Interviewer: A tryptophan sits among the leucines and phenylalanines of this site, on a BlaI/MecI/CopY family transcriptional regulator from Oscillospiraceae.

The target sequence is: MNRLSDSEFTIMQEIWSRSGPVTAGGLVEAFSERRGWKIQTVSTFLTRLVDKGMLTCEKHGGQNLYRVAVSEADYRAGETRDFLREVHGGSVQSFFAALGSPGSLSGAEIEELRRWLDGEGTK

The starting binder is: SSSEEEKEEEIEKLEKLIKIAHRILRKLQEELEEYERKLEEAIESEEGDEEEEEELAEIIDYLDEVIISLRAFIFYLLDRLSAVKAQ

Computed backbone of the complex, before any changes:
Amino acid sequence: MNRLSDSEFTIMQEIWSRSGPVTAGGLVEAFSERRGWKIQTVSTFLTRLVDKGMLTCEKHGGQNLYRVAVSEADYRAGETRDFLREVHGGSVQSFFAALGSPGSLSGAEIEELRRWLDGEGTK
Amino acid sequence: SSSEEEKEEEIEKLEKLIKIAHRILRKLQEELEEYERKLEEAIESEEGDEEEEEELAEIIDYLDEVIISLRAFIFYLLDRLSAVKAQ
């Protein structure tokens, strides 16, 4: 399964919230103030999302129209399955090490998450 | 009954974990955006320090990997919370 970067997921959340197909021009206003993205940047992310199978692309009237290929529900279900596979495969330790790297998190918070996950894995 | 107390305790624990996970996610997203700005500045520099650009891109990839995992964890917690509430 192709994972979505934070920027790619952010764009998909906007697309999933809309009805029907989208264009880069129709999306850019949602991101220009918040992220400073220009239409070329949005177009690049849309191309990546097509390549990852999240969208399909069709030309209409000289512009690209993008349609959802994977629903939000299906995407979330896939991510949940992948996370459970990582937990049961024992590979969550690097995840928790990375959570401690920013320095703003207490060891107690990280340990609470770890204890909860260990309980799920041993059930 | 004991079963209702266990359900309530699990709901409270899940809600607390979801709060913690969202706080961590927001912090990581803020860091990611800062590194993305640094990479953009490095690319636009006329000096063209390729080693700096590569180091910044590696940090960005690392942060994205952690964010991806944390996002999936939050989805899992939300699904668990919904299932417990529906019992």

How do they meet?

Designer: That tryptophan, target W116, touches both binder helices. The second helix also lies against target F95, F83 and F9. All structures and changes in binding here are predictions, not measurements. Each candidate is compared with the parent, the best design so far.

Interviewer: What does R80K do, on the binder's second helix?

Designer: It ranks level with the parent and is not kept. Lysine preserves the salt bridge to target E120, and no longer having a positive charge near target K123 brings no evident benefit.

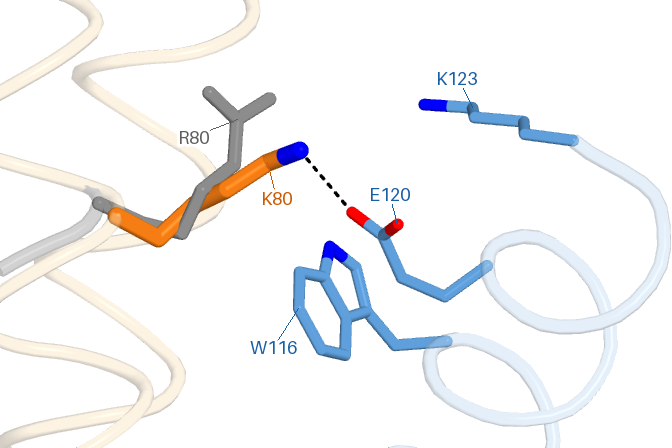
R80K beside target W116, E120 and K123, with the old side chain gray, the new one orange and target residues blue. Dashes in these pictures mark polar contacts in a single prediction; only those that persist from model to model count as bonds in the text.

Interviewer: And R71N+F75H, on the same helix?

Designer: The modelled interface deteriorates sharply, with no reliable placement of the binder. In the parent, R71 hydrogen-bonds to target Y75 and the L4 backbone, while F75 lies against target R76 and E79. Both touch target F9. Smaller polar replacements probably cannot cover that patch, though neither can be blamed alone.

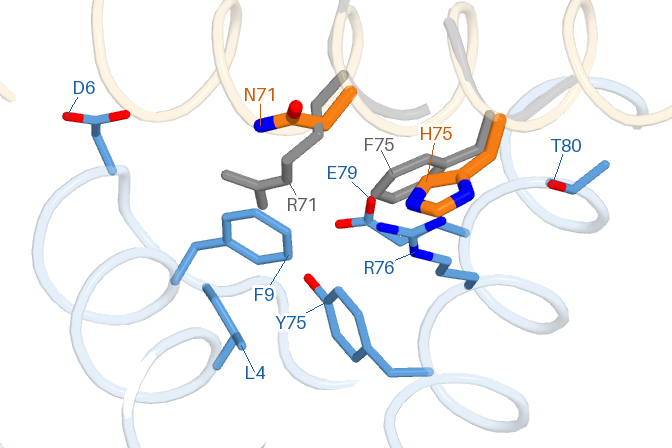
R71N+F75H laid onto the parent's pose, near target L4, F9, Y75, R76 and E79.

Interviewer: How about K13I+L70F, one in each helix?

Designer: The ranking holds steady, so the parent stays. Binder K13 has no lasting target contact, and isoleucine only grazes target W116. F70 keeps leucine's contact with target F95 and adds L99 and L113, without apparent gain.

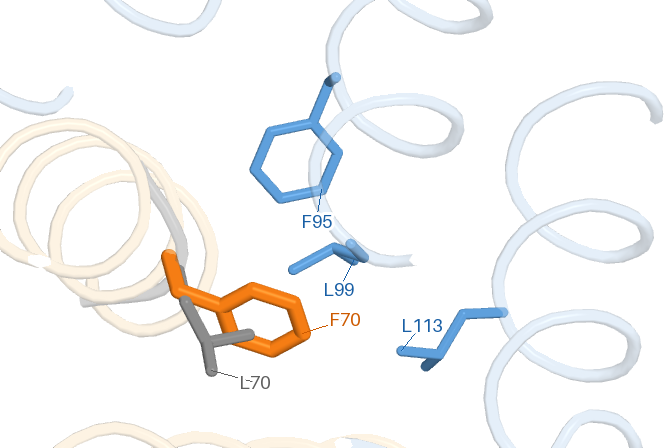
L70F with target F95, L99 and L113.

Interviewer: What about K13L?

Designer: It ranks higher and becomes the parent. Leucine brushes target E112 and W116, and binder R80 now rests on W116 too. A helix-friendly, nonpolar residue may suit the tryptophan's edge, but such light contacts explain little.

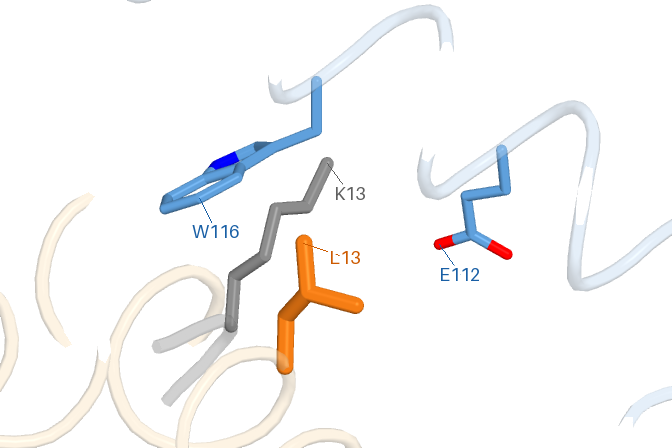
K13L near target E112 and W116.

Interviewer: What happens with Y76F, in the second helix?

Designer: There is no real change, and the parent stands. Without the hydroxyl, the ring still meets target T80, L84 and W116, trading E120 for L117. Binder R80 loses its contact with W116. The hydroxyl seems dispensable.

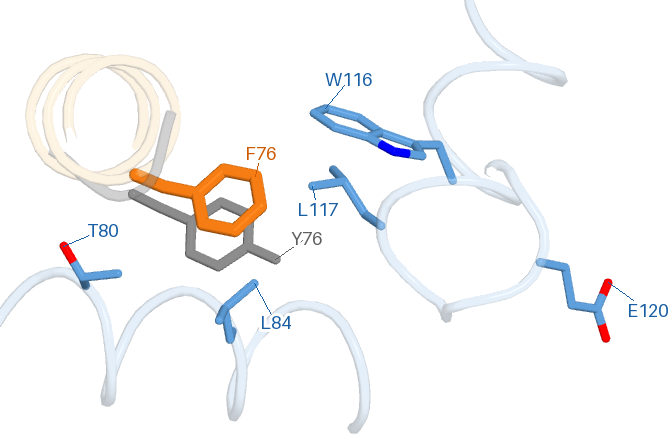
Y76F among target T80, L84, W116, L117 and E120.

Interviewer: And A72G+Y76F?

Designer: The modelled interface improves, and both swaps carry forward. A72 presses against target E79 and F83, whereas glycine only skims them and T80. F76 adds target L117 to the tyrosine's contacts, and binder R71 gains a salt bridge to target E79, though R80 leaves W116. Since Y76F alone is neutral, the gain points to glycine or the combination. Removing the methyl may let the helix settle closer.

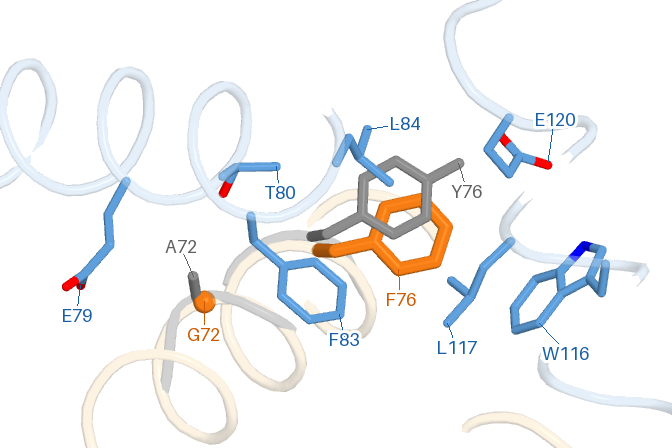
A72G+Y76F with target E79, T80, F83, L84, W116, L117 and E120.

Interviewer: What comes of L32H+E33F, in the first helix?

Designer: It ranks about the same and is set aside. Histidine touches target D6 as leucine does. F33 still lies against target R35 but gives up glutamate's salt bridges to R34 and R35, suggesting these are not essential.

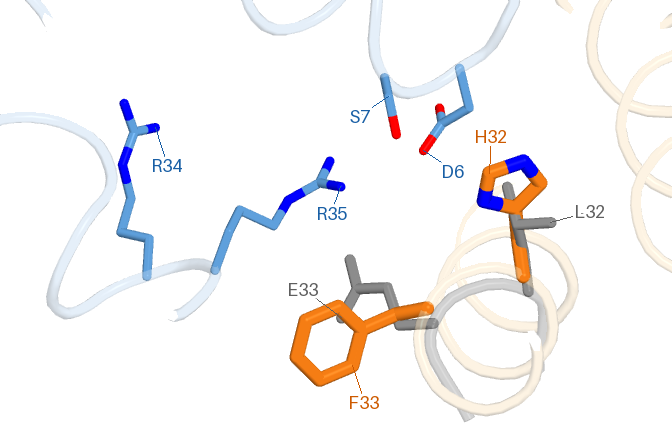
L32H+E33F near target D6, S7, R34 and R35.

Interviewer: And E33R+I68A?

Designer: This pair ranks higher and makes the new parent. R33 touches target R35, with like charges replacing the salt bridges. A68 still meets target R3 but loses the backbone hydrogen bond to it and the contact with L4. Binder F75 gains target Y75, while binder R71 lets go of target Y75 and E79. These contacts do not explain the gain, and neither swap can take the credit alone.

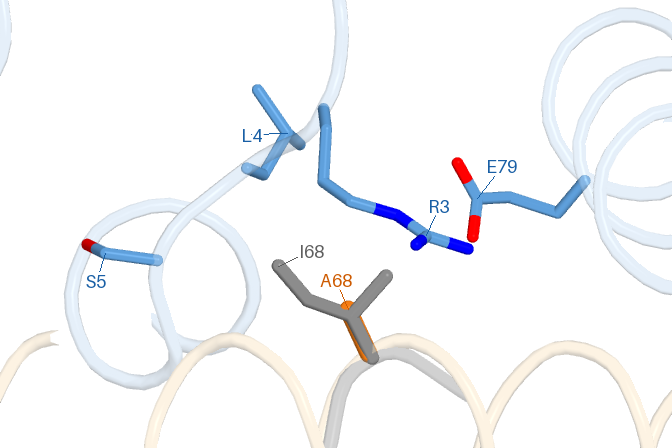
I68A beside target R3, L4, S5 and E79.

Interviewer: How does V66N+R71W fare, in the second helix?

Designer: It ranks lower and is dropped. N66 adds a hydrogen bond to target S94, which valine merely touches, and binder L17 gains target W116. But W71 keeps target F9 without arginine's bond to the L4 backbone, and binder L70 loses target F95. Those losses may outweigh the additions.

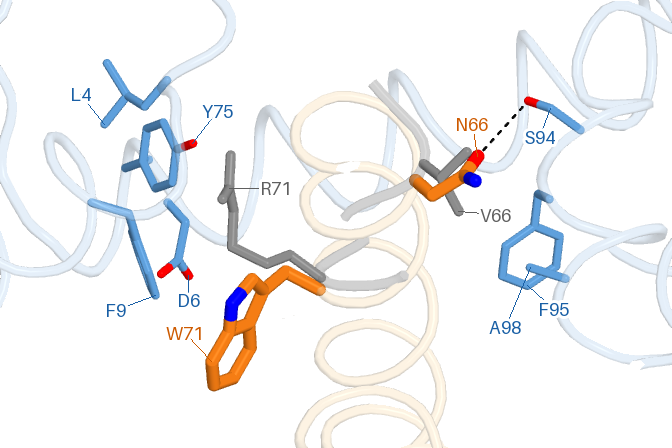
V66N+R71W with target L4, F9, Y75, S94 and F95.

Interviewer: What about K27R+F75Y?

Designer: The modelled interface is essentially unchanged, as is the parent. In the first helix, K27 grazes target P102, and arginine finds no regular partner. The new tyrosine keeps target Y75, R76 and E79 but loses F9, while binder R71 regains its hydrogen bond to target Y75. Either ring seems acceptable.

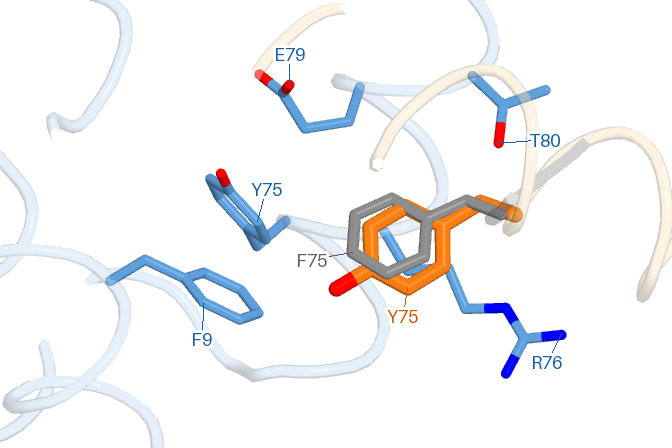
F75Y near target F9, Y75, R76 and E79.

Interviewer: And S69M+R71Q?

Designer: It ranks far lower. Both new side chains keep the old aromatic neighbors, target F95 and F9, but S69's hydrogen bond to target E86 and R71's to the L4 backbone disappear. Binder R23 also loses target G103, and binder I67 loses target D6. Nonpolar contact alone apparently cannot replace those polar anchors, though the two swaps cannot be separated.

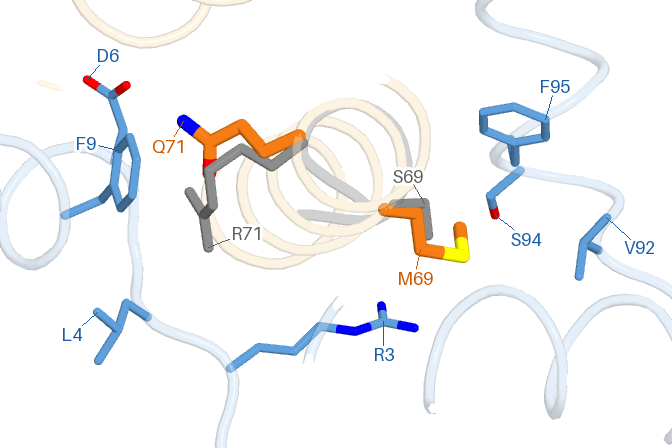
S69M+R71Q with target L4, F9, S94 and F95.

Interviewer: What does K27R+F73I give?

Designer: A large deterioration in the modelled interface. R27 grazes target G103 and S104 instead of P102. Binder F73 sits among target F83, F95 and L113, and isoleucine trades L113 for L117. Binder L17, I24 and V66 find new nonpolar contacts, but R23 loses target G103 and V66 loses target S94. K27R is tolerated alongside F75Y, so suspicion falls on isoleucine, which probably fills the pocket less well than a ring.

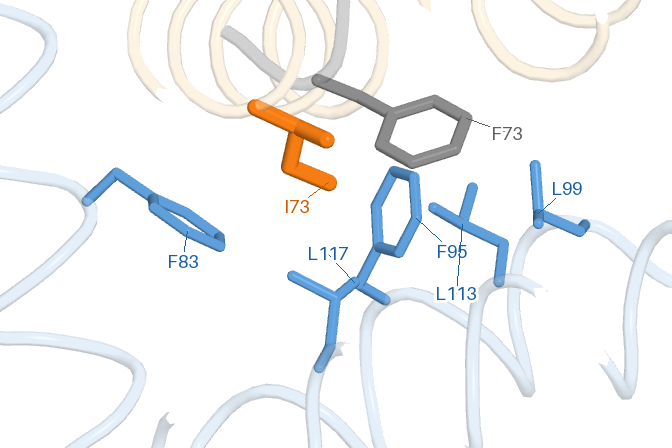
F73I among target F83, F95, L99, L113 and L117.

Interviewer: And D64N, in the second helix?

Designer: That ranks lower. Asparagine still touches target S5 and hydrogen-bonds to the D6 backbone, but binder V66 and I67 lose target S94 and D6, respectively. Target D6 lies at the start of a helix, where exposed backbone NH groups favor a negative partner, so the charge may matter.

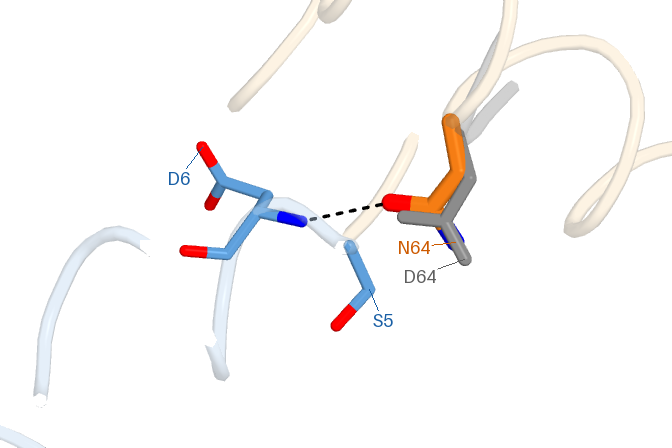
D64N beside target S5 and D6.

Interviewer: What about R23T+D64V?

Designer: The modelled interface deteriorates greatly, and no dependable pose emerges. In the parent, R23 in the first helix hydrogen-bonds to the target G103 backbone, and D64 to that of D6. Threonine is probably too short, and valine's side chain cannot hydrogen-bond. Either or both could be responsible.

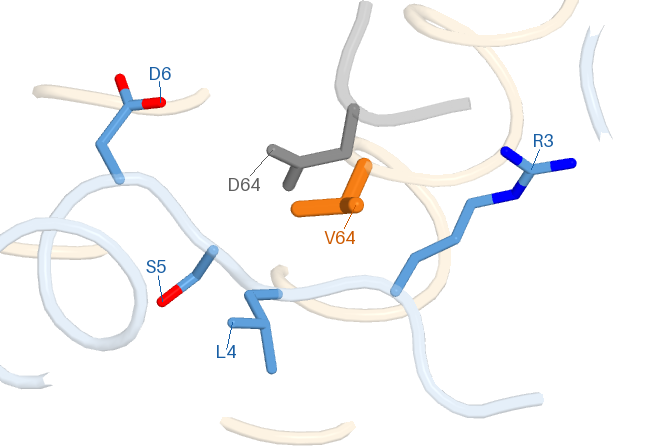
D64V near target R3, L4, S5 and D6.

Interviewer: How about K85R, near the binder's C-terminus?

Designer: The ranking barely moves, and the parent stays. Neither side chain makes consistent contact with the target.

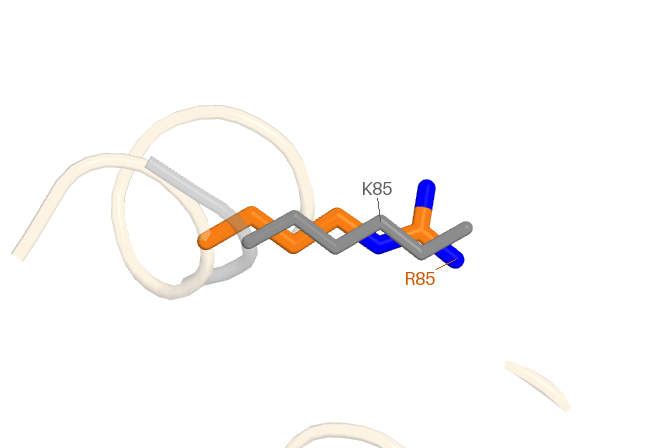
K85R, with no target residue close enough to be drawn.

Interviewer: And S69Y+F73N?

Designer: Far lower in rank, with no trustworthy pose. Tyrosine may be too bulky where S69 meets target E86 and F95, while asparagine puts a polar group where F73 meets target F83, F95 and L113. Their separate effects are unknown.

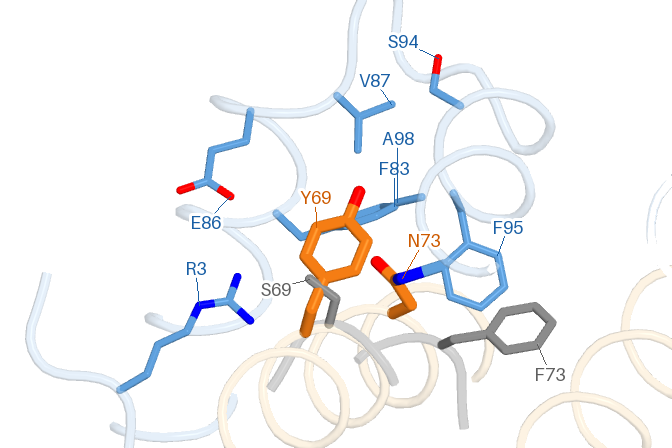
S69Y+F73N with target F83, E86, S94 and F95.

Interviewer: Which design comes out best?

Designer: The one carrying K13L+E33R+I68A+A72G+Y76F. It ranks far higher than the start, with a confidently predicted interface.

Its sequence is: SSSEEEKEEEIELLEKLIKIAHRILRKLQEELREYERKLEEAIESEEGDEEEEEELAEIIDYLDEVIASLRGFIFFLLDRLSAVKAQ

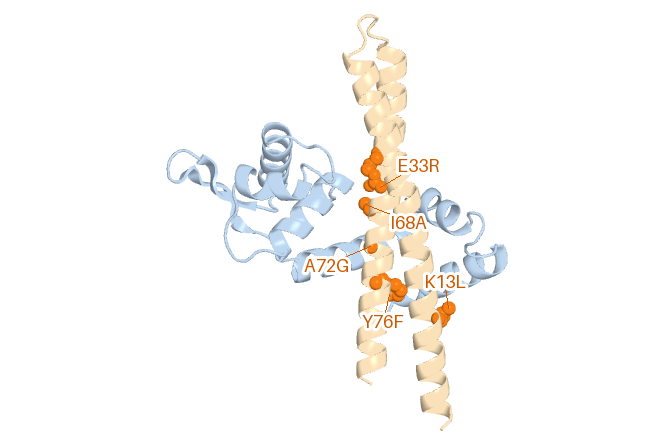
The final complex, target pale blue and binder pale orange, with side chains that differ from the start as orange spheres.

Interviewer: What does this target want from a binder?

Designer: The predictions favor a second helix with aromatic rings at 73, against target F83, F95 and L113; at 75, against target R76 and E79; and at 76, against target L84 and W116. Around them, they favor precise polar partners: binder D64 and R71 for the target's D6 and L4 backbone, and a small S69 for target E86. Only D64's role is tested alone.

Leucine is favored at binder position 13, near target W116. Small residues appear suitable at 68 and 72, although both arrive with other swaps. The predictions argue against neutralizing D64, removing the ring at 73, enlarging S69 or giving up R71's backbone hydrogen bond.